The target is a WYL domain-containing protein from Hominiventricola filiformis.

Target sequence: MAAYAKATFGLYQGNKEKVHIQFPNSMCGVFIDRFGKDITFRPVNAEYSECAVDVNVSPQFFGWIFSLGKNVKVTRPVSVVEQMRKAAEEFVENY

Starting nanobody binder, numbered sequentially along the chain: QVQLQESGGGLVQAGGSLRLSCAASGNLLSLIIMGWYRQAPGKEREFVAAISWNGNTAYADSVKGRFTISRDNAKNTVYLQMNSLKPEDTAVYYCASLDKSYWGQGTQVTVSS

Structure prediction before any mutation:
Amino acid sequence: MAAYAKATFGLYQGNKEKVHIQFPNSMCGVFIDRFGKDITFRPVNAEYSECAVDVNVSPQFFGWIFSLGKNVKVTRPVSVVEQMRKAAEEFVENY
Amino acid sequence: QVQLQESGGGLVQAGGSLRLSCAASGNLLSLIIMGWYRQAPGKEREFVAAISWNGNTAYADSVKGRFTISRDNAKNTVYLQMNSLKPEDTAVYYCASLDKSYWGQGTQVTVSS
């Protein structure tokens, strides 16, 4: 079980990072199912919680976050937040 | 299925303290993040505090510094220690899973001046 960063997003190329993800409280189960209950969870307020997970930051990771809807966002680190922004800008440029 | 049962409510004078308990049974994976909510007469239910399985907490601004949420995972119980109580803390207090799928029946807290 030790190397689950690899299992979390397979063998996709990218940089390993500890990433903080904010999500609506109703979606807590999505994050438990994906990352297990043993990762750090932090309630933020009545509407949102945050988790901290080790992920391989990659286009597949960005796509998964985007697929969860606009109310799920990466909050840290700033470098990954900027990568998310650039990924979204690339798609807008196609249209 | 999860069942939640609150206890510990009652009448207390302003400035006093009260400790609420929430006993949980059933499938505990749904209880990774648990919270307390309250509803005063004529008001909407509002968030009070939440706690994760690994002990991280959040509080409504109105109770910060006065209320402490805690949990005993061996007993499947979540607690709300309420200190420096004010009349505006008067409400029915509910224990809930944070996704709001499961709720207790509520326990009345009344703070007299």

Every structure and binding outcome here is a computed prediction, not a measurement.

Were the binder to carry S52Y, how would it fare against the starting design? It is predicted to bind less well. Ser52, in the binder's CDR2 loop, rests against the target's Phe41 and hydrogen-bonds to its backbone. Tyrosine is probably too long to place its hydroxyl in the same spot, though this candidate cannot be positioned reliably on the target. Ser52 stays.

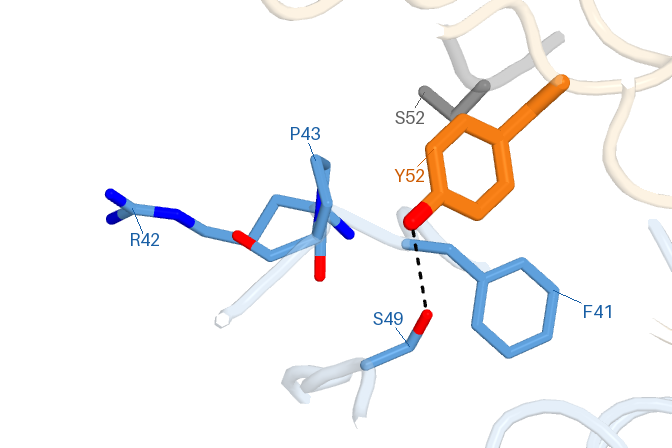
S52Y is shown near target Phe41, Arg42, Pro43 and Ser49, with the old side chain gray, the new one orange and target residues blue. In every panel, a dashed line is a polar contact in that particular model; the text counts only contacts that most of the models share.

What happens to binding when the binder carries T57I? Predicted binding deteriorates. Thr57 in CDR2 only grazes the target's Pro43, and the isoleucine candidate has no dependable bound structure. So faint a contact does not explain the loss.

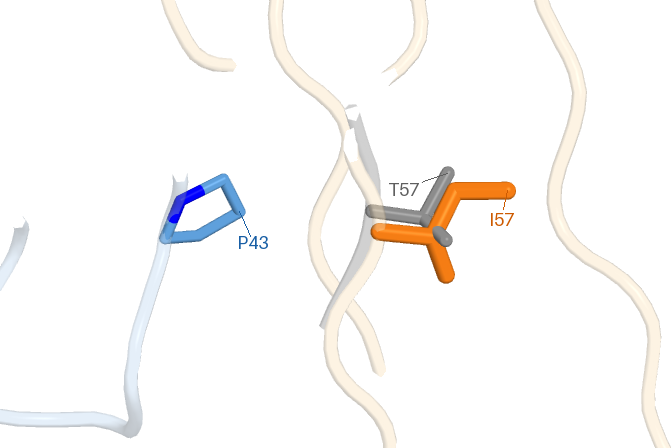
T57I is shown beside target Pro43.

How does the W53V candidate compare with the running best? It comes out ahead in predicted affinity. Trp53 in CDR2 merely brushes the target's Lys37, and valine makes no lasting contact. The large ring appears dispensable, although the contacts do not show why removing it helps. W53V is carried forward.

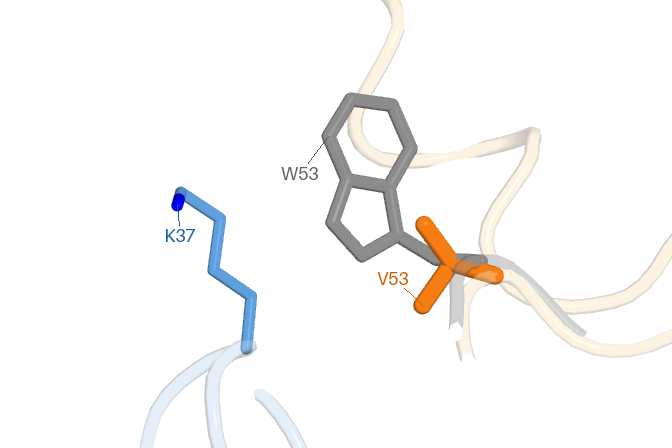
W53V is shown beside target Lys37.

Say N56L goes into the binder: gain, loss or no real change? A predicted gain. Asn56 in CDR2 hydrogen-bonds to the backbone of target Phe41 and lies against Arg42. Leucine gives up the bond but stays against Arg42, where it may suit the hydrocarbon stretch of the arginine side chain. N56L joins the running best.

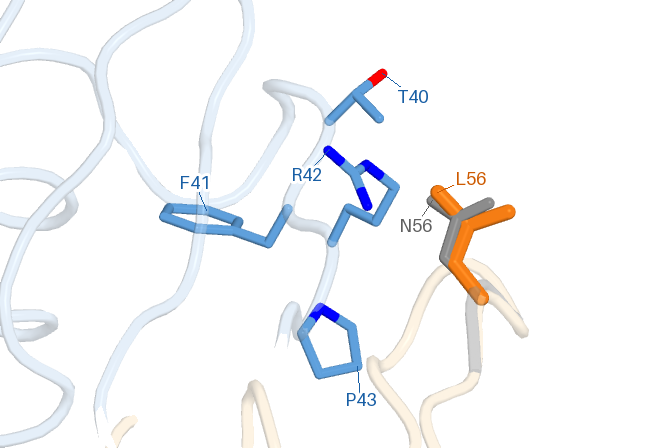
N56L is shown with target Thr40, Phe41, Arg42 and Pro43.

How would a binder with A58M fare against the running best? Far worse, by prediction. Ala58 in CDR2 sits against the target's Pro43 and Val44. Methionine also reaches Asn45, but binder Ile33 loses target Pro43 and binder Phe47 loses target Asn45. The longer side chain seems to displace its neighbours, and Ala58 is retained.

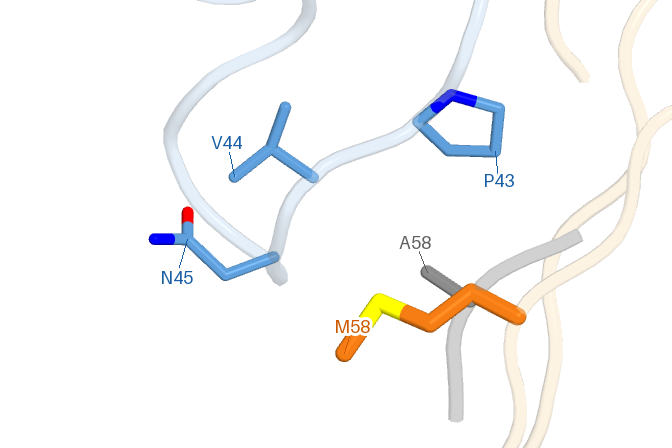
A58M is shown with target Pro43, Val44 and Asn45.

What happens when the binder carries both I33F and L98V? Computed binding deteriorates sharply. Ile33 in CDR1 nestles against the target's Cys28, Phe41 and Pro43, while Leu98 in CDR3 meets target Asn25. No trustworthy bound arrangement emerges for the candidate. A ring at position 33 may crowd that nonpolar patch, but the effects of the two mutations cannot be separated.

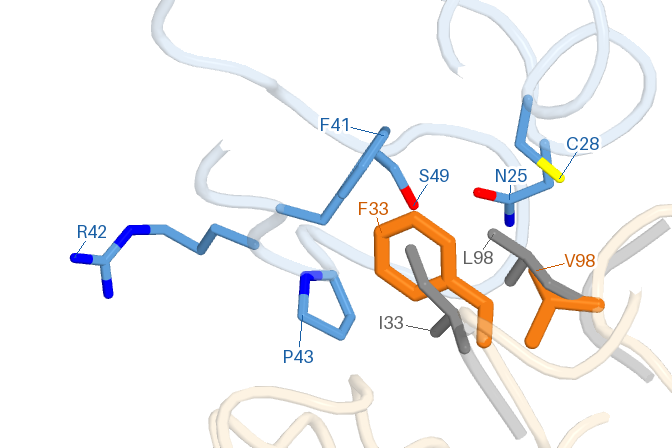
I33F and L98V are shown with target Asn25, Cys28, Phe41 and Pro43.

How does a candidate with N54A and L56R compare in affinity? It is predicted to fall far short. In the running best, Asn54 in CDR2 hydrogen-bonds to the backbone of target Phe41, and binder Leu56 leans on target Arg42. Alanine has no side chain for such bonding, and arginine would bring like charges together. Either could hurt, but the candidate's placement is too uncertain to tell.

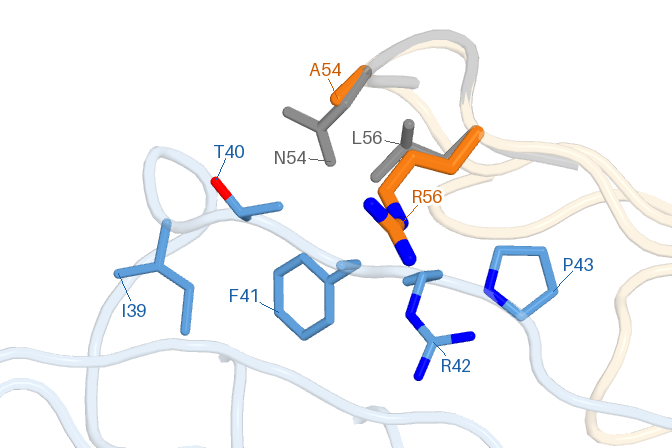
N54A and L56R are laid onto the earlier design's pose, near target Ile39, Thr40, Phe41 and Arg42.

Say L29F and I33Y go in together: gain, loss or no real change? A large predicted loss. In CDR1, Leu29 touches the target's Lys37, and Ile33 covers its Cys28, Phe41 and Pro43. With both made aromatic, the binder finds no convincing placement. Excess bulk at position 33 is again plausible, though L29F may contribute.

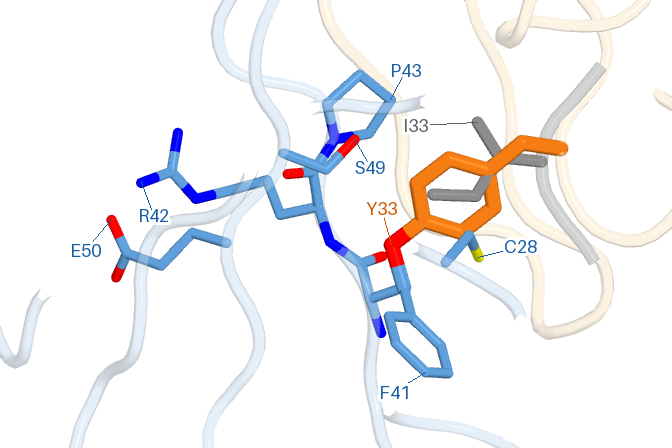
I33Y is shown with target residues including Cys28, Phe41 and Pro43.

Were the binder to carry A50S, how would it fare? It is expected to do worse than the running best. The methyl group of Ala50 in CDR2 presses on the target's Pro43. Serine scarcely reaches that ring, and binder Ile33 loses it too. A hydroxyl is probably a poor match for proline's nonpolar face.

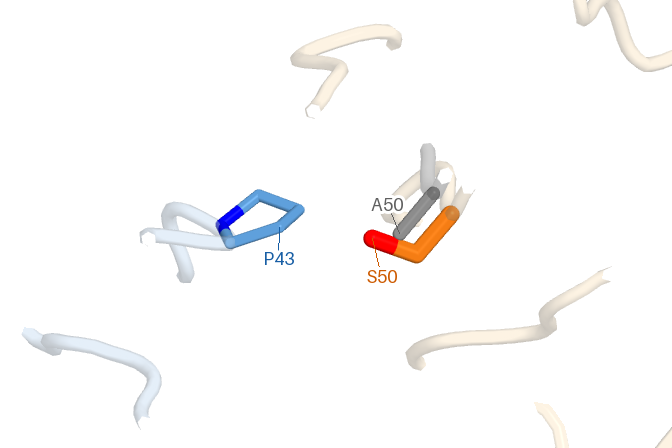
A50S is shown beside target Pro43.

What does L98W do to binding? Predicted binding drops steeply. Binder Leu98 touches the target's Asn25, whereas tryptophan spreads over Asn25, Ser26 and Cys28. Elsewhere, binder Leu29 picks up target Ile32, and binder Ile33 parts from target Pro43. The big ring may shift the binder's seating, so touching more of the target need not mean fitting it better.

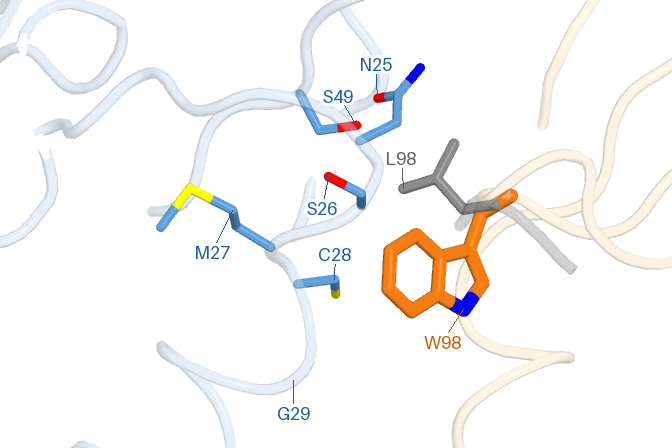
L98W is shown with target residues including Asn25, Ser26 and Cys28.

How does L29A compare with the running best? It outperforms it in modelled affinity. Alanine gives up the contact of binder Leu29 with target Lys37, and the interface rearranges. Binder Ile32 gains target Cys28, framework Tyr37 gains target Ala46, and binder Ser52 gains target Pro43. Meanwhile, binder Ile33 and Ala58 let go of target Pro43 and Val44, respectively. Trimming the side chain may let the rest settle more comfortably. L29A is kept.

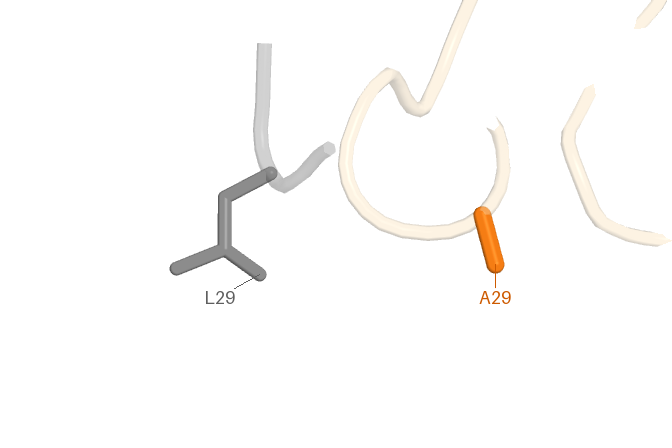
L29A is shown with the old binder laid onto the new pose and no target residue close enough to draw.

Suppose the binder takes I33W and L98M: gain, loss or no real change? A heavy loss is predicted. Binder Ile33 now lies against the target's Asn25 and Cys28, and binder Leu98 against its Asn25 and Ala46. The candidate yields no reliable complex. This fits the idea that position 33 has little room for a ring, but again a second mutation clouds the reading.

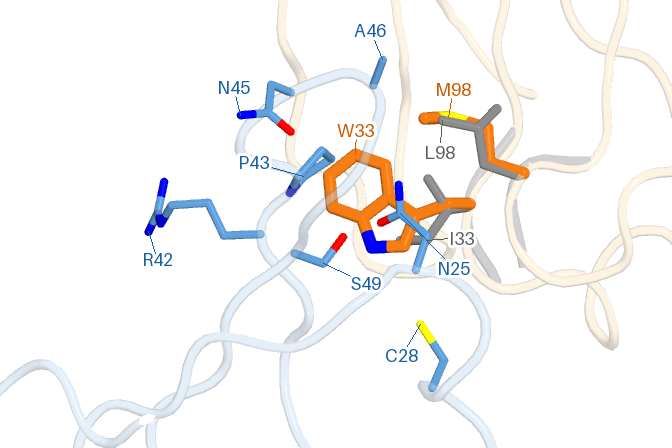
I33W and L98M are laid onto the earlier design's pose, near target Asn25, Cys28, Pro43 and Ala46.

How would the binder fare with N54F and L98D? Much worse, according to the prediction. Binder Asn54 touches target Thr40 and bonds to the Phe41 backbone, which a phenylalanine side chain cannot do. Aspartate puts a charge where binder Leu98 meets target Asn25 and Ala46. Both are plausible costs, but the candidate's own contacts remain unresolved.

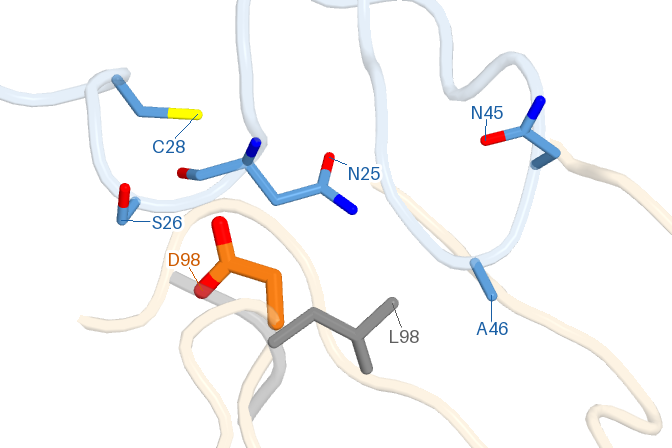
L98D is laid onto the earlier design's pose, near target Asn25, Asn45 and Ala46.

What happens when the binder carries T57P and L98F? Predicted binding improves. Binder Pro57 skims the target's Pro43 as threonine does, and Phe98 keeps leucine's contacts with target Asn25 and Ala46. Binder Ala58 regains target Val44, while binder Leu56 loses a contact with target Thr40. Proline may stiffen CDR2, and phenylalanine may cover its site more fully, but neither can be credited alone. Both are carried forward.

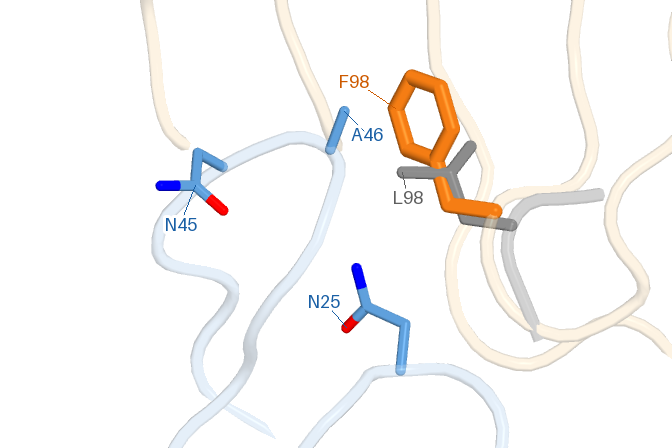
L98F is shown with target Asn25, Asn45 and Ala46.

How does a candidate with I33Q and L56M measure up to the running best? Its computed affinity falls far short. Binder Gln33 leaves isoleucine's partners, target Asn25 and Cys28, to touch Pro43 and hydrogen-bond to Ser49. Binder Met56 still lies on target Arg42, but binder Ser52 and Ala58 lose target Pro43 and Val44, respectively. The new bond seems not to repay the lost packing, although methionine may share the blame.

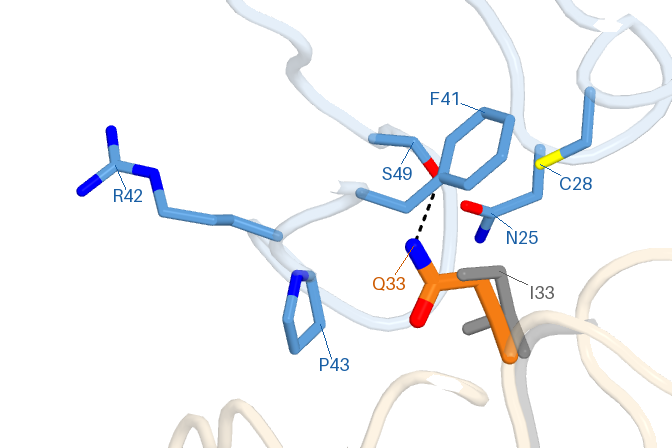
I33Q is shown with target Asn25, Cys28, Pro43 and Ser49.

Say N54K and A58I are introduced: gain, loss or no real change? A large computed loss. Binder Asn54 now hydrogen-bonds to the backbone of target Ile39 and Phe41, whereas lysine only brushes target Asp38 and Thr40. Binder Ile58 keeps target Pro43 but trades Val44 for Asn45. Binder Ile32 and Ile33 both leave target Cys28, Ile33 also leaves Asn25, and binder Ile33 and Phe98 pick up target Pro43. Lost bonds and added bulk could each drive this shift.

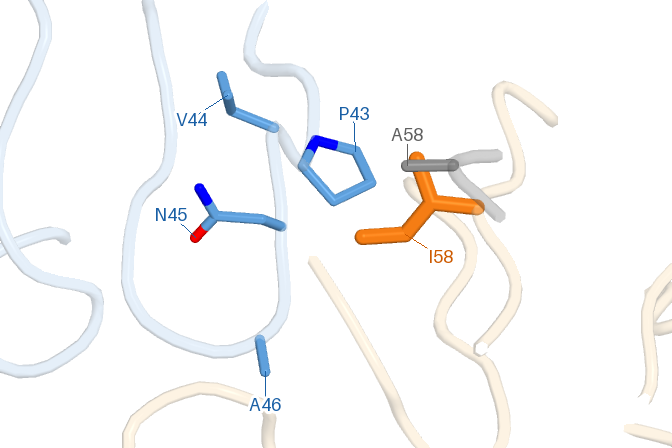
A58I is shown with target Pro43, Val44, Asn45 and Ala46.

Were the binder to carry N54V alone, how would it fare? It is predicted to do worse. Valine keeps neither the bonds to the backbone of target Ile39 and Phe41 nor the contact with Thr40. Binder Ser52 also loses its bond and packing with target Phe41. This suggests that Asn54 both grips the target and steadies its CDR2 neighbour.

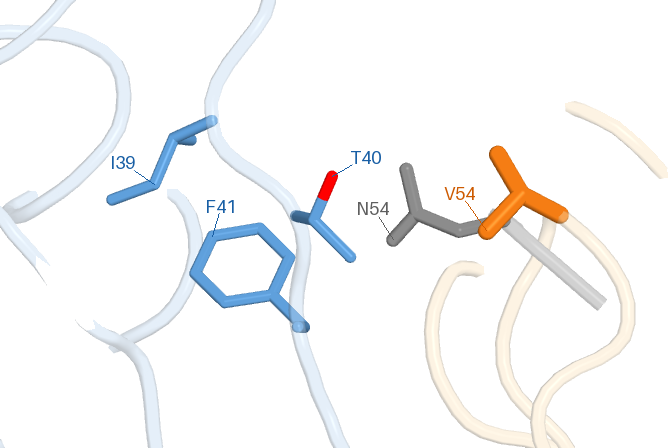
N54V is shown with target Ile39, Thr40 and Phe41.

What becomes of binding with A50Y? Modelled binding deteriorates badly. Binder Ala50 fits against the target's Pro43, and the tyrosine candidate has no credible bound position. A site reached by a methyl group probably has no space for a whole ring.

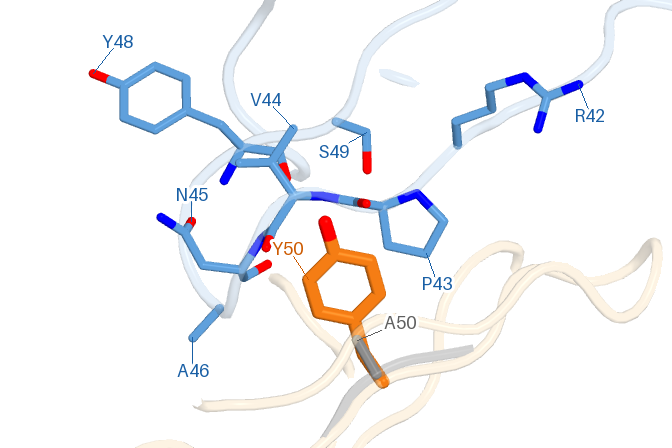
A50Y is laid onto the earlier design's pose, near target residues including Pro43, Val44 and Asn45.

How does L56N compare with the running best? The two match closely in predicted affinity. The restored binder Asn56 lies against target Arg42 and hydrogen-bonds to both it and the Phe41 backbone. Binder Ile33 gains target Pro43, while binder Ala58 loses target Val44. Leucine's earlier advantage therefore seems to depend on the surrounding sequence. Leu56 stays.

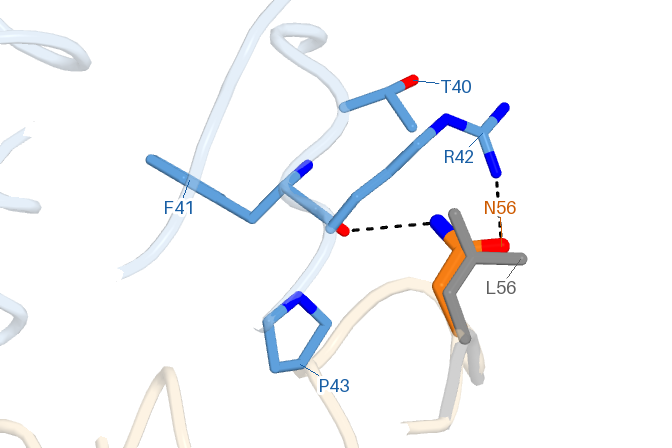
L56N is shown with target Thr40, Phe41, Arg42 and Pro43.

The best design overall carries L29A, W53V, N56L, T57P and L98F. It is predicted to bind far better than the starting design, and its interface is modelled with confidence.

Final sequence: QVQLQESGGGLVQAGGSLRLSCAASGNLASLIIMGWYRQAPGKEREFVAAISVNGLPAYADSVKGRFTISRDNAKNTVYLQMNSLKPEDTAVYYCASFDKSYWGQGTQVTVSS

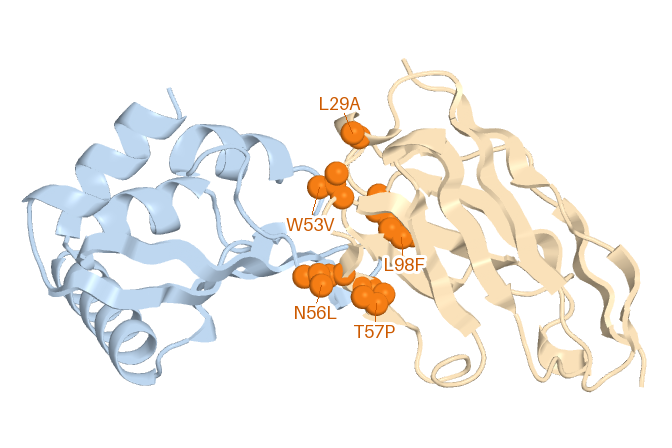
The final complex is shown with the target pale blue, the binder pale orange and the side chains that differ from the start as orange spheres.

The predictions favor a binder that follows the target from Ile39 to Ala46, pairing exposed backbone with compact polar side chains. Binder Ser52 bonds to the backbone of target Phe41, and binder Asn54 to that of Ile39 and Phe41. Beside target Pro43, alanine is preferred at binder positions 50 and 58. Against target Arg42, position 56 takes leucine or, in the final setting, asparagine.

Nonpolar side chains complete the modelled interface. Binder Ile32 and Ile33 cover target Cys28, framework Tyr37 and Phe47 meet target Ala46, and binder Phe98 spans target Asn25 and Ala46, though its benefit is seen only alongside Pro57. Binder positions 29 and 53 do better with smaller residues that make no steady contact.

The predictions argue against replacing binder Ser52 or Asn54, adding bulk at 50 or 58, putting a hydroxyl at 50, and using isoleucine at 57 or tryptophan at 98. Aromatic residues or glutamine at 33 also look best avoided, with the caution that each appears only together with another mutation.